# Side-chain swaps in an antibody Fv designed against a DUF7660 protein

The target is a bacterial DUF7660 domain-containing protein: MNTKEINTRDDFIKFLENLSSNARNNRSEWESKDLPSYFESMASWVEDMDGYYLNQKLPVPENVNWTFIADILMAARVYE

The starting antibody Fv: VH: QVQLVQSGAEVKKPGSSVKVSCKASGGKFSYSKYSWVRQAPGQGLEYLGEVAVFDDTTNYNKKFKGRVTITADKSTSTAYMELSSLRSEDTAVYYCARDNFFGSKDGVAFEYWGQGTMVTVSS VL: DVVMTQSPLSLPVTLGQPASISCRSSQSLVASKGYIMLNWFQQRPGQSPRRLIYKASNRSSGVPDRFSGSGSGTDFTLKISRVEAEDVGVYYCMQNARFPDTFGQGTKLEIK

Here is the predicted structure of the unmutated complex.
Amino acid sequence: MNTKEINTRDDFIKFLENLSSNARNNRSEWESKDLPSYFESMASWVEDMDGYYLNQKLPVPENVNWTFIADILMAARVYE
Amino acid sequence: QVQLVQSGAEVKKPGSSVKVSCKASGGKFSYSKYSWVRQAPGQGLEYLGEVAVFDDTTNYNKKFKGRVTITADKSTSTAYMELSSLRSEDTAVYYCARDNFFGSKDGVAFEYWGQGTMVTVSS
Amino acid sequence: DVVMTQSPLSLPVTLGQPASISCRSSQSLVASKGYIMLNWFQQRPGQSPRRLIYKASNRSSGVPDRFSGSGSGTDFTLKISRVEAEDVGVYYCMQNARFPDTFGQGTKLEIK
């Protein structure tokens, strides 16, 4: 799932539907095995997130937007 | 811990191709980014390109004009670099390097390195 | 491409003395939020490179505190406060502010 294409409310709704399907069908690819661990990973990644954007030569988000929220949700699946 | 083990040395003729493998253990292969860097004998380091395994996104140094192809195989946890139309100046040690696609506490590239693969191009 | 220029290219140092390596970039390495995307690598004889410093001044895990990085914009310095025998090798600066990533020529550090 490419979060760079998540720019509108409708994009984000479809993204969440796809993420739900991914969690159901590709569970073994998720490091976060329950909701508490998912939220912990989310918090840890948001603390460290600047590196993700810098490593891609992208601007670090200064404001909340649909793309940034999608990035958080994707990273929280696997971030330590 | 992450370890990167590369394929063995190769001797190639000009005009042929070489494909170097980089087998990863430890860490999450599917959520990693692999970069390739080479070093000609007695020379410095030169970046070739990268692949983000999760979505197969690649970026190549234009200096190589489409001669480089970087791929990843999730089933074997192995990244590959293929260099075609080999020339004598392609003689170098080729390194793979890894970082986390979603970032890390340090947030930087080239965190882990393979041992290097010598590729010799001679007629 | 961003050109990275190191000075000196050869650096003989007496054991226990300080060493300093300079790196200049052809373009500013300042990225989003003012991060400086300049890295230093060490390559010991016969070994793969190892990252020492990232974001100009941050020491990688396991790197001794005798190594420090500084600089701004286009001018950067790696310092070793007291050179030890295991510091022998080639040191490279590298930028990852703009694609493609580019390295300096390297500085060979030797014990006199």
């Amino acid at each position: 799932m490419n979060t760079k294409e998540i720019n509108t409310r409708d994009d984000f709704i479809k993204f969440l539907e796809n993420l739900s399907s991914n969690a159901r069908n590709n569970r073994s690819e998720w490091e976060s095995k329950d909701l508490p661990s998912y939220f912990e990973s989310m918090a840890s990644w948001v603390e460290d997130m600047d590196g993700y954007y810098l490593n891609q030569k992208l601007p670090v988000p200064e404001n909340v937007n649909w793309t940034f929220i999608a990035d958080i949700l994707m990273a929280a699946r696997v971030y330590e | 811990q992450v370890q990167l083990v590369q394929s063995g040395a190769e001797v190639k003729k000009p005009g042929s191709s070489v494909k170097v493998s980089c087998k990863a253990s430890g860490g999450k292969f599917s959520y990693s980014k692999y970069s390739w860097v080479r070093q000609a004998p007695g020379q410095g380091l030169e970046y070739l390109g990268e692949v983000a395994v999760f979505d197969d996104t690649t970026n190549y140094n234009k200096k190589f004009k489409g001669r480089v192809t970087i791929t990843a195989d999730k089933s074997t946890s192995t990244a590959y670099m293929e260099l075609s139309s080999l020339r004598s100046e392609d003689t170098a040690v080729y390194y793979c390097a890894r970082d986390n696609f979603f970032g890390s506490k340090d947030g930087v590239a080239f965190e882990y390195w393979g041992q290097g693969t010598m590729v010799t191009v001679s007629s | 491409d961003v050109v990275m220029t190191q000075s000196p290219l050869s650096l003989p140092v007496t054991l226990g003395q300080p060493a300093s390596i300079s790196c200049r970039s052809s373009q500013s390495l300042v990225a989003s939020k003012g991060y400086i995307m300049l890295n230093w690598f060490q390559q010991r004889p016969g070994q793969s490179p190892r990252r020492l410093i990232y974001k100009a001044s941050n020491r990688s895990s396991g790197v001794p505190d005798r190594f420090s990085g500084s600089g701004s914009g286009t001018d950067f310095t790696l310092k070793i406060s007291r050179v030890e025998a295991e510091d022998v090798g080639v040191y490279y600066c590298m930028q990852n502010a703009r694609f493609p990533d580019t390295f300096g020529q390297g500085t060979k550090l030797e014990i006199k």

Numbering runs sequentially along each chain. Antibody residues are marked VH or VL, and all others belong to the target.

At the start, VH faces a largely nonpolar helical patch formed by the target's Trp45, Tyr52, Met74, Ala75 and Val78. VL meets Asp50, Leu54 and the loop carrying Lys57, Pro59 and Val60.

All structures and outcomes here are computed by a model, not measured. Each step makes one or two swaps in the parent sequence, the best design up to that point.

## Step 1: VH F54Y/G107T

VH Phe54, in CDR-H2, rests against Met74, while VH Gly107, in CDR-H3, grazes Gly51 and Asn55. What happens when they become tyrosine and threonine?

Prediction: The pair is neutral, so the parent sequence stays. VH Tyr54 lies against Tyr52 and Gln56, and VH Thr107 touches Gly51 while its backbone hydrogen-bonds to Asn55. A lost bond between the VH Lys105 backbone and Tyr79 may help offset these gains.

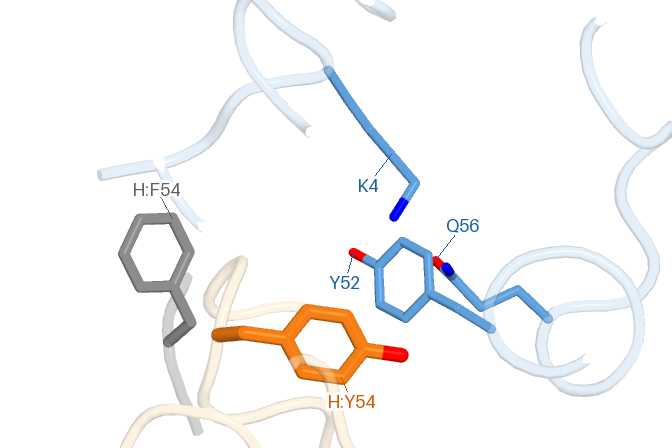
VH F54Y near Lys4, Tyr52 and Gln56, with the old binder overlaid on the new pose, the old side chain gray, the new one orange and target residues blue. In every panel, a dashed line is a polar contact in that particular model; some don't hold up in repeat predictions, and the text doesn't count them.

## Step 2: VH F54Y / VL N96D

VH Phe54 contacts Met74, and VL Asn96, in CDR-L3, brushes Leu54, Asn55 and Lys57. How do tyrosine and aspartate fare in their places?

Prediction: The design is predicted to bind better and becomes the parent sequence. VH Tyr54 hydrogen-bonds to Arg77, which VH Tyr31 releases. VL Asp96 only skims Lys57, though their opposite charges may attract at a distance. The same tyrosine was part of a neutral pair, so the accompanying swap seems to matter, but neither change is isolated.

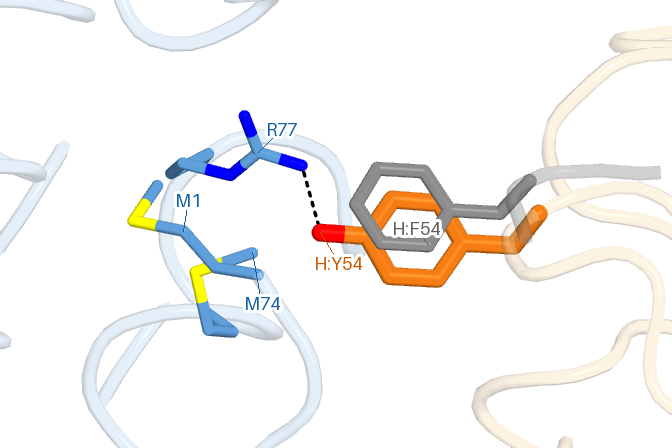
VH F54Y with the target's Met1, Met74 and Arg77.

## Step 3: VH K28L

VH Lys28, in CDR-H1, lies along Glu31 and hydrogen-bonds to the Val78 backbone. What does leucine do here?

Prediction: Leucine comes out behind and is dropped. It touches Glu29 and Val78, but its side chain cannot hydrogen-bond. Across the interface, VL Ser32 also loses its bond to Val60. This acidic edge of the site probably suits a positive, polar side chain.

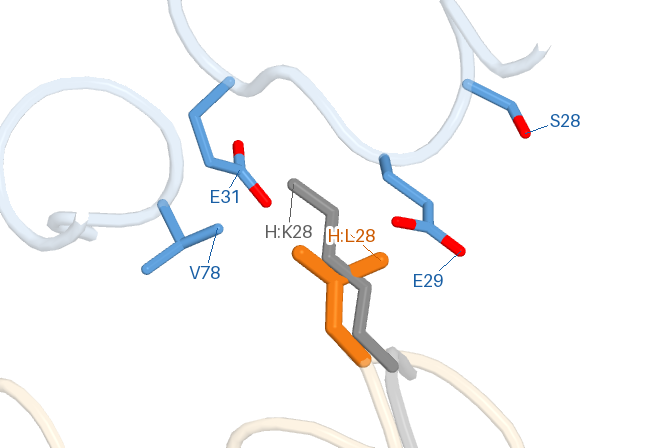
VH K28L near Glu29, Glu31 and Val78, with the old binder overlaid on the new pose.

## Step 4: VL S32V/F99G

VL Ser32, in CDR-L1, nestles against Pro59 and Val60 and hydrogen-bonds to the Val60 backbone. VL Phe99, in CDR-L3, just reaches Lys57. What if they become valine and glycine?

Prediction: Binding is far less likely, by the model, and neither swap is kept. VL Val32 still touches Val60 but has no hydroxyl to bond with it, and VL Gly99 remains marginal. The missing bond is a plausible cause, though glycine could also loosen CDR-L3.

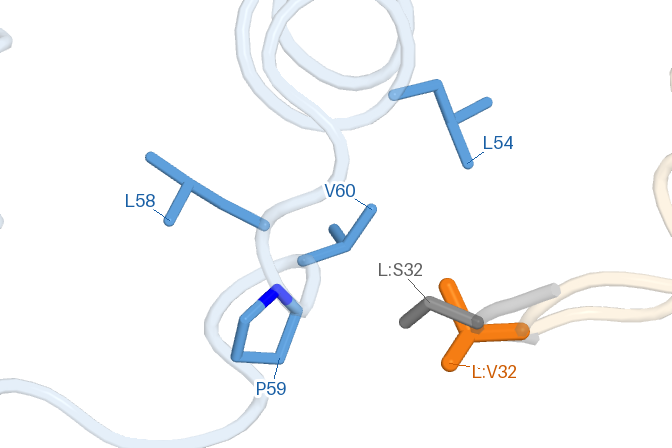
VL S32V beside the target's Leu54, Leu58, Pro59 and Val60.

## Step 5: VH Y31P / VL Y35M

VH Tyr31 leans on Val78. VL Tyr35, in CDR-L1, covers Asp50 and Leu54 and hydrogen-bonds to Asp50. How does the design respond to proline and methionine, respectively?

Prediction: The pair is computed to be strongly unfavorable and is discarded. VH Pro31 still meets Val78, while VL Met35 keeps Leu54 but gives up Asp50. Losing the bond from hydroxyl to carboxylate may be costly, as may proline's constraint on the CDR-H1 backbone.

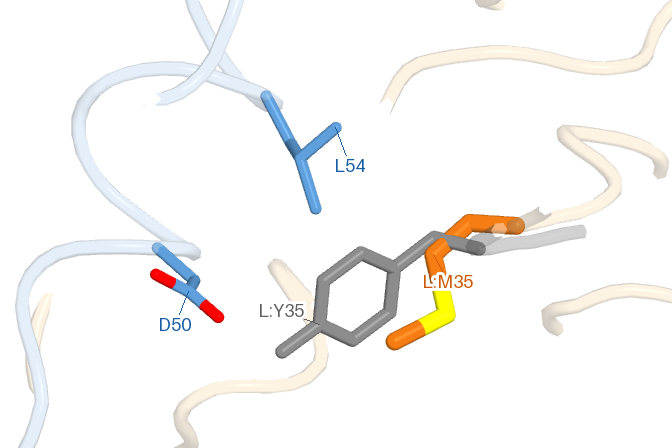
VL Y35M with the target's Asp50 and Leu54.

## Step 6: VL S32I/R98E

VL Ser32 holds the target loop at Pro59 and Val60, and VL Arg98 sits at the fringe of Lys57. What follows from swapping them for isoleucine and glutamate?

Prediction: This design is predicted to bind much worse, so the parent sequence stands. VL Ile32 finds no stable contact, and VL Glu98 forms no salt bridge with Lys57. As with valine, a branched nonpolar group seems a poor substitute for serine, although the charge reversal may contribute.

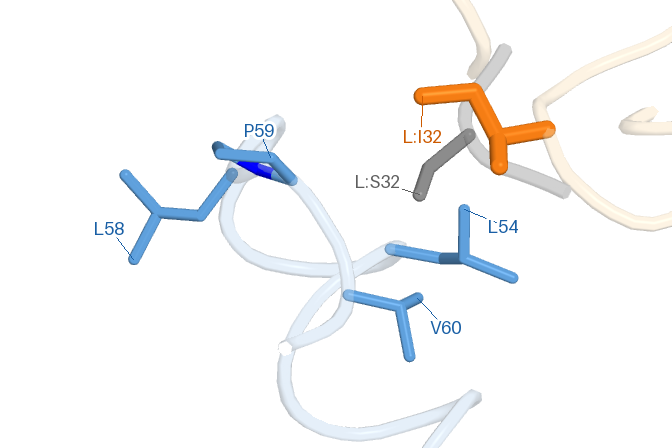
VL S32I near the target's Leu58, Pro59 and Val60.

## Step 7: VH F102L

VH Phe102, in CDR-H3, sits among Tyr52, Met74, Ala75 and Val78, with its backbone bonded to Trp45. How does the smaller leucine compare?

Prediction: Leucine is computed to be favorable and enters the parent sequence. It keeps the backbone bond and fits against Trp45, Tyr52, Ala75 and Tyr79. Nearby, VH Tyr31 gains contact with Tyr79, and VH Tyr54 with Tyr52. A compact aliphatic group may match this hydrophobic patch more closely than a flat ring does.

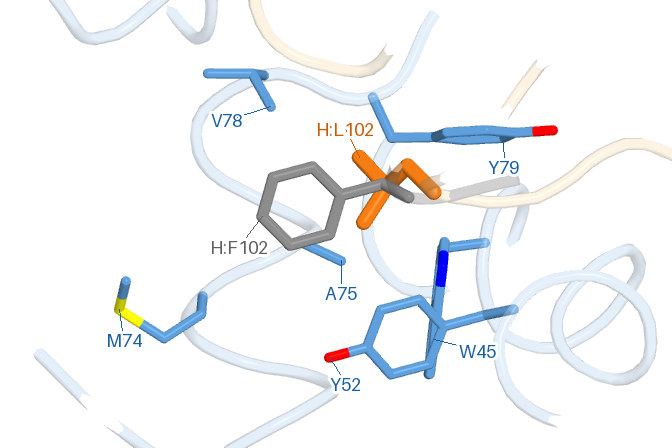
VH F102L among the target's Trp45, Tyr52, Met74, Ala75, Val78 and Tyr79.

## Step 8: VH N100S

VH Asn100, in CDR-H3, hydrogen-bonds to Asn55 through its own backbone. What changes with serine?

Prediction: The two designs come out about level, and asparagine stays. Serine makes the same bond, which probably explains the tie, since that contact does not use the side chain.

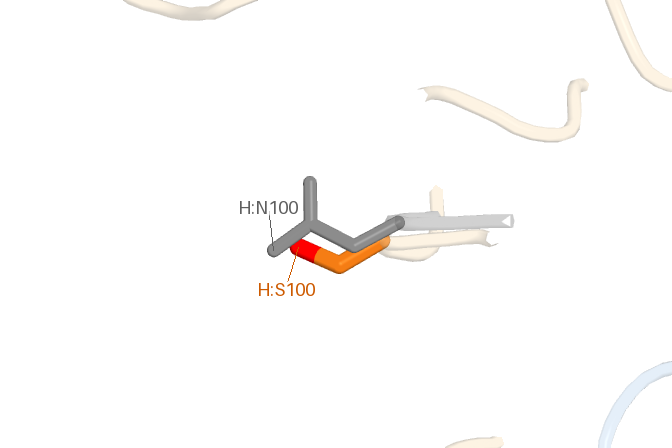
VH N100S, with no target residue close enough to be drawn.

## Step 9: VH Y54R / VL D101T

VH Tyr54 now touches Tyr52 and Met74 and bonds to the backbones of Met74 and Ala75. VL Asp101, in CDR-L3, forms a salt bridge with Lys57. What do arginine and threonine do in their places?

Prediction: The design falls far behind, and both swaps are rejected. VH Arg54 hydrogen-bonds to Tyr52 but loses the ring's packing and both backbone bonds. VL Thr101, being uncharged, cannot sustain the salt bridge. Either loss, or both, could account for the drop.

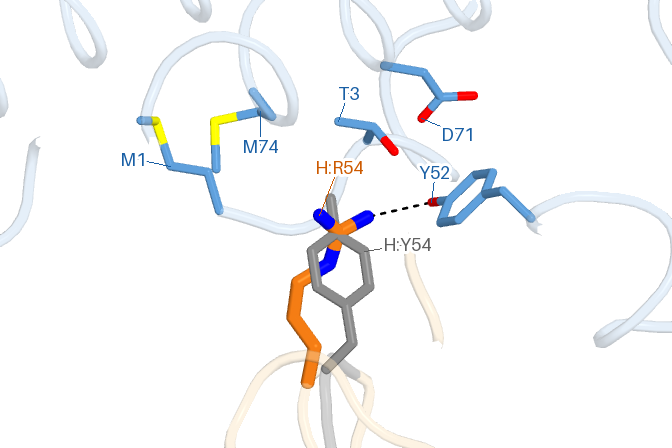
VH Y54R near Tyr52, Asp71 and Met74, with the old binder overlaid on the new pose.

## Step 10: VH G103I / VL M37V

The backbone of VH Gly103, in CDR-H3, bonds to Tyr79, and VL Met37, in CDR-L1, reaches Leu54. What if the first grows to isoleucine and the second shrinks to valine?

Prediction: Together they are predicted to be strongly deleterious and are not retained. VH Ile103 touches Tyr79 without the hydrogen bond, and VL Val37 appears too short to reach Leu54. Isoleucine may also restrict a loop shape that glycine allows. New salt bridges from VH Lys28 to Glu80 and VL Asp96 to Lys57 do not compensate.

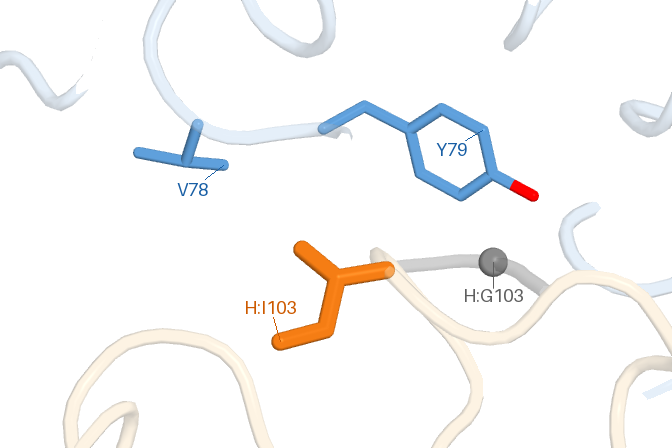
VH G103I beside Val78 and Tyr79, with the old binder overlaid on the new pose.

## Step 11: VL S32M

VL Ser32 still contacts Pro59 and Val60, bonding to the latter's backbone. What is the effect of methionine, with no other swap?

Prediction: The variant is predicted to bind worse, and serine remains. VL Met32 touches Pro59 but loses Val60. Valine, isoleucine and methionine all forfeit the same hydrogen bond, which suggests that a small polar side chain suits this stretch of target backbone.

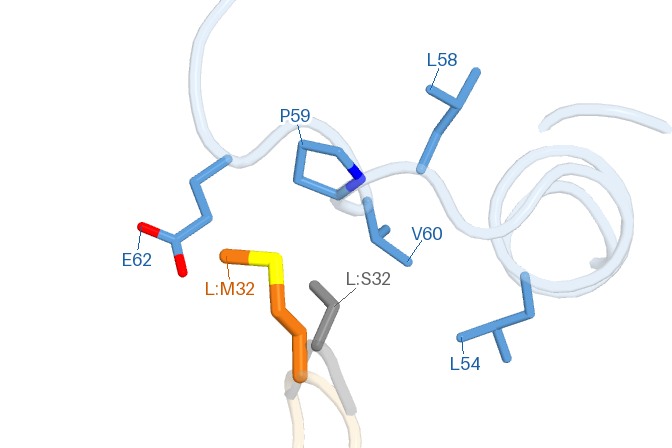
VL S32M with the target's Pro59, Val60 and Glu62.

## Step 12: VH V108I / VL A97G

VH Val108, in CDR-H3, has only glancing contact with Asn55, as VL Ala97, in CDR-L3, has with Lys57. How do isoleucine and glycine compare?

Prediction: The modelled effect is neutral, leaving the parent sequence unchanged. Both new residues stay peripheral. Elsewhere, VH Lys28 gains a salt bridge with Glu80 while VH Tyr54 loses Met74, shifts that may cancel.

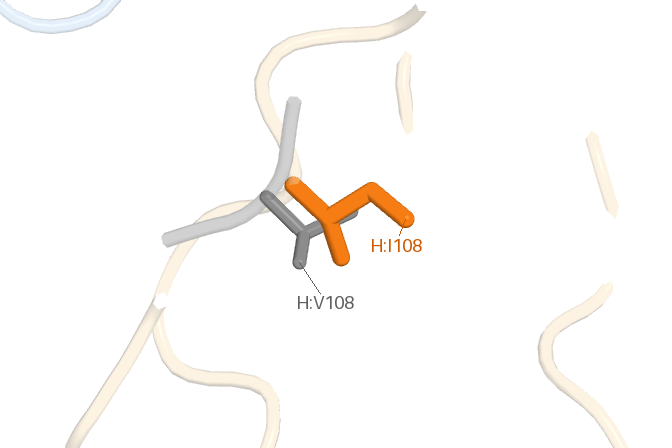
VH V108I, with no target residue near enough to show.

## Step 13: VH Y31I/F101Y

VH Tyr31 lies against Val78 and Tyr79. VH Phe101, in CDR-H3, spans Tyr52, Asn55 and Gln56, its backbone bonded to Asn55. What comes of isoleucine at the first position and tyrosine at the second?

Prediction: The pair comes out ahead, and both swaps are carried forward. VH Tyr101 preserves the ring's contacts and adds a hydrogen bond to Gln56. VH Ile31 keeps Val78, whose backbone now bonds to VH Lys28, while VH Tyr54 leaves Met74. The added hydroxyl is a plausible source of the gain, but neither swap is tested alone.

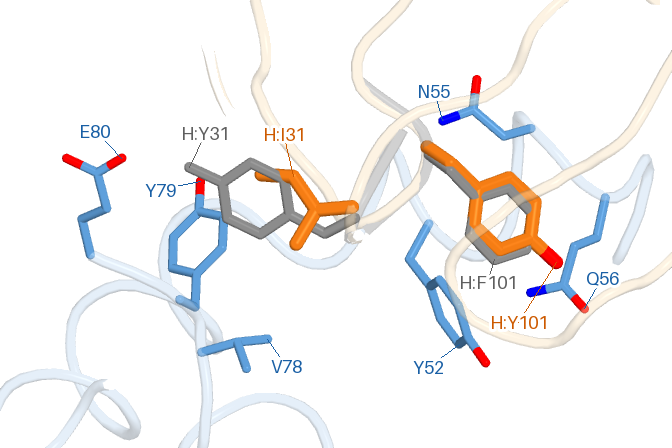
VH Y31I/F101Y with the target's Tyr52, Asn55, Gln56, Val78, Tyr79 and Glu80.

## Step 14: VL A97L/R98A

VL Ala97 and VL Arg98 both graze Lys57. What happens when leucine adds bulk to the first and alanine removes the charge of the second?

Prediction: Binding is about as likely as before, by the model, and the swaps are set aside. Neither new residue engages Lys57 more closely, so these side chains probably contribute little to the interface.

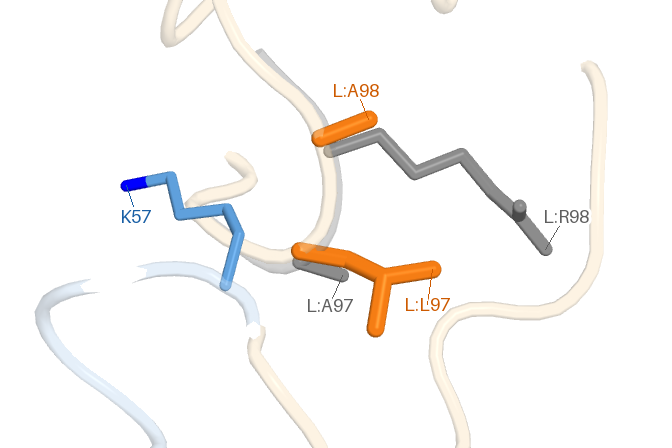
VL A97L/R98A near the target's Lys57.

## Step 15: VL A97L

VL Ala97 makes only faint contact with Lys57. What does leucine do there by itself?

Prediction: It is predicted to be neutral, and alanine stays. VL Leu97 remains on the margin, and a new backbone bond between VH Ser104 and Gly51 brings no evident advantage. The previous tie is therefore unlikely to hide two opposing effects.

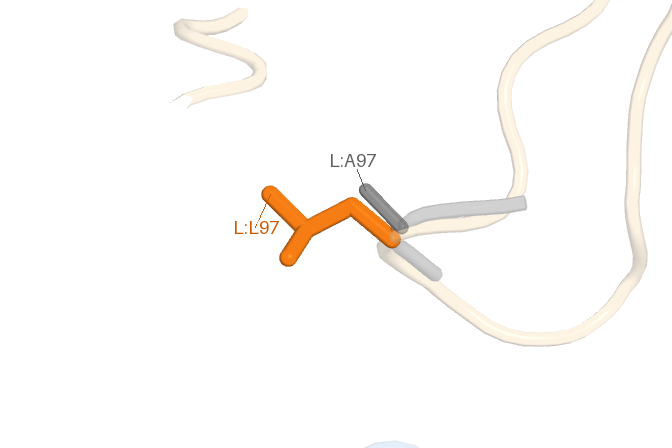
VL A97L, with no target residue within drawing range.

## Step 16: VH Y101I / VL A97G

VH Tyr101 covers Tyr52, Asn55 and Gln56 and hydrogen-bonds to the last two, while VL Ala97 skims Lys57. How does the design fare with isoleucine and glycine?

Prediction: The change is computed to be unfavorable and is dropped. VH Ile101 touches only Gln56, and neighboring VH Leu102 loses its packing against Trp45 and Ala75. VL Gly97 stays peripheral and was part of a neutral pair in step 12, so losing the tyrosine is the likelier cause.

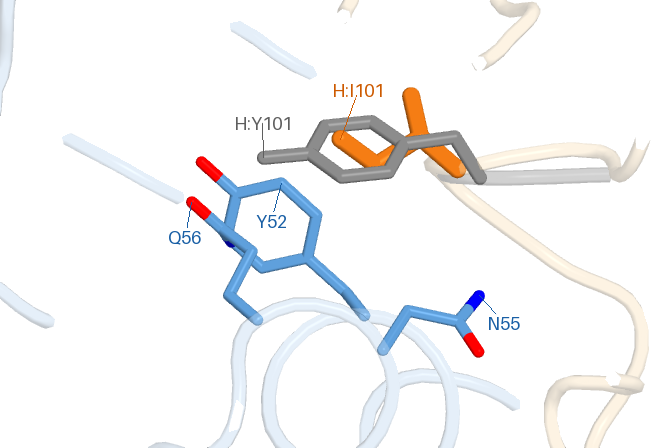
VH Y101I with the target's Tyr52, Asn55 and Gln56.

## Step 17: VH D55E / VL F99R

VH Asp55, in CDR-H2, hardly reaches Tyr52, and VL Phe99 brushes Lys57. What do glutamate and arginine do in these positions?

Prediction: The design roughly ties with the parent sequence and does not replace it. VH Glu55 forms a salt bridge with Lys4 and hydrogen-bonds to Tyr52. VL Arg99 bonds to the Gln56 backbone and lies along Lys57. The added contacts do not explain the flat outcome.

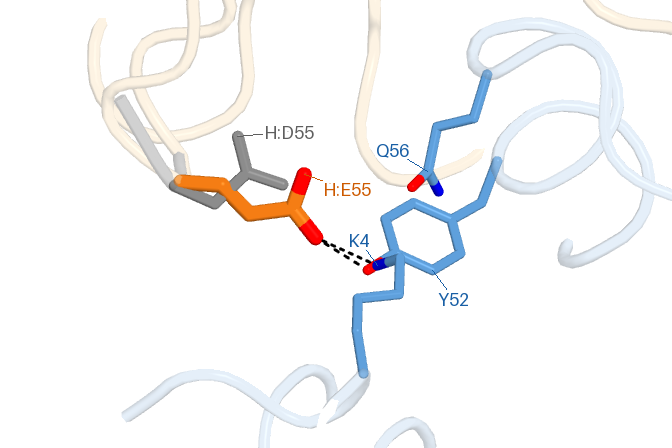
VH D55E with the target's Lys4, Tyr52 and Gln56.

## Step 18: VL F99R

VL Phe99 sits at the edge of Lys57. What is the effect of arginine alone?

Prediction: Computed binding is essentially unchanged, so phenylalanine is kept. VL Arg99 again bonds to the Gln56 backbone and rests against Lys57. The cost of drawing a charged group out of water may offset what it gains.

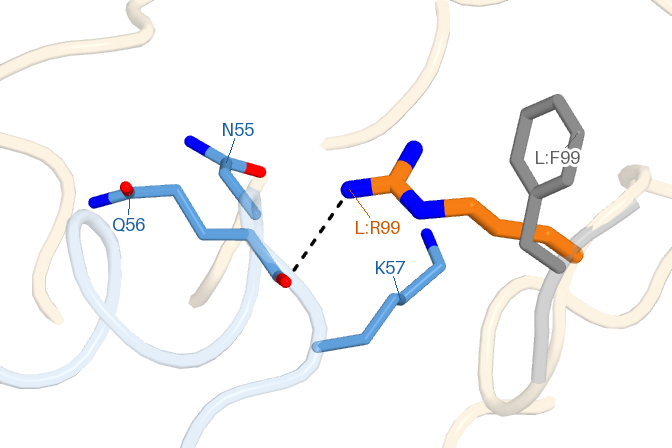
VL F99R with the target's Asn55, Gln56 and Lys57.

## The resulting design

The best design is the one from step 13. It carries VH Y31I/F54Y/F101Y/F102L and VL N96D, has a confidently modelled interface, and is predicted to bind far better than the start.

Its sequence: VH: QVQLVQSGAEVKKPGSSVKVSCKASGGKFSISKYSWVRQAPGQGLEYLGEVAVYDDTTNYNKKFKGRVTITADKSTSTAYMELSSLRSEDTAVYYCARDNYLGSKDGVAFEYWGQGTMVTVSS VL: DVVMTQSPLSLPVTLGQPASISCRSSQSLVASKGYIMLNWFQQRPGQSPRRLIYKASNRSSGVPDRFSGSGSGTDFTLKISRVEAEDVGVYYCMQDARFPDTFGQGTKLEIK

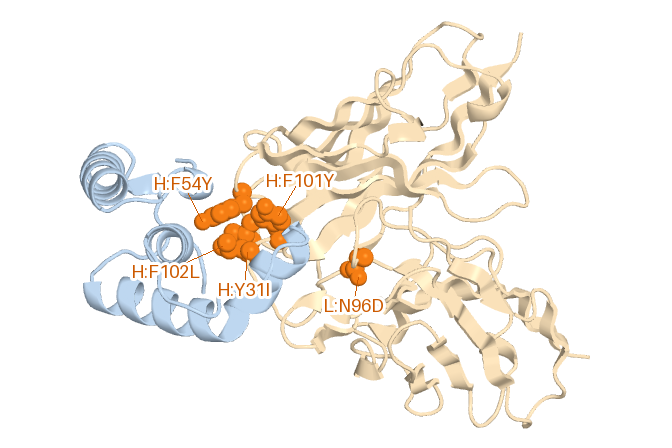
The final complex, with the target pale blue, the binder pale orange and side chains that differ from the start as orange spheres.

## What this target wants from a binder

In CDR-H3, the predictions favor leucine over phenylalanine at VH 102, against Trp45, Tyr52, Ala75 and Tyr79. This is the only gain traced to a single swap. Paired swaps support tyrosines at VH 101 and VH 54, whose rings meet Tyr52 while their hydroxyls bond to Gln56 and the Ala75 backbone, respectively. Isoleucine at VH 31 suffices to cover Val78.

Around that patch, the predictions favor matched polar groups: lysine at VH 28 beside Glu31 and Glu80, and serine at VL 32 against the Val60 backbone. With less certainty, because the evidence comes from pairs, they favor VL Tyr35 at Asp50, VL Met37 at Leu54, VH Gly103 near Tyr79, and aspartates at VL 96 and VL 101 near Lys57.

The swaps to avoid, by the model, are those that trade a hydrogen-bonding side chain for a nonpolar one, most clearly at VH 28 and VL 32. Changes at VH 100, VL 97 and VL 98 can be tolerated without predicted benefit, and extra polar contacts from VH 55 and VL 99 leave predicted binding about where it was.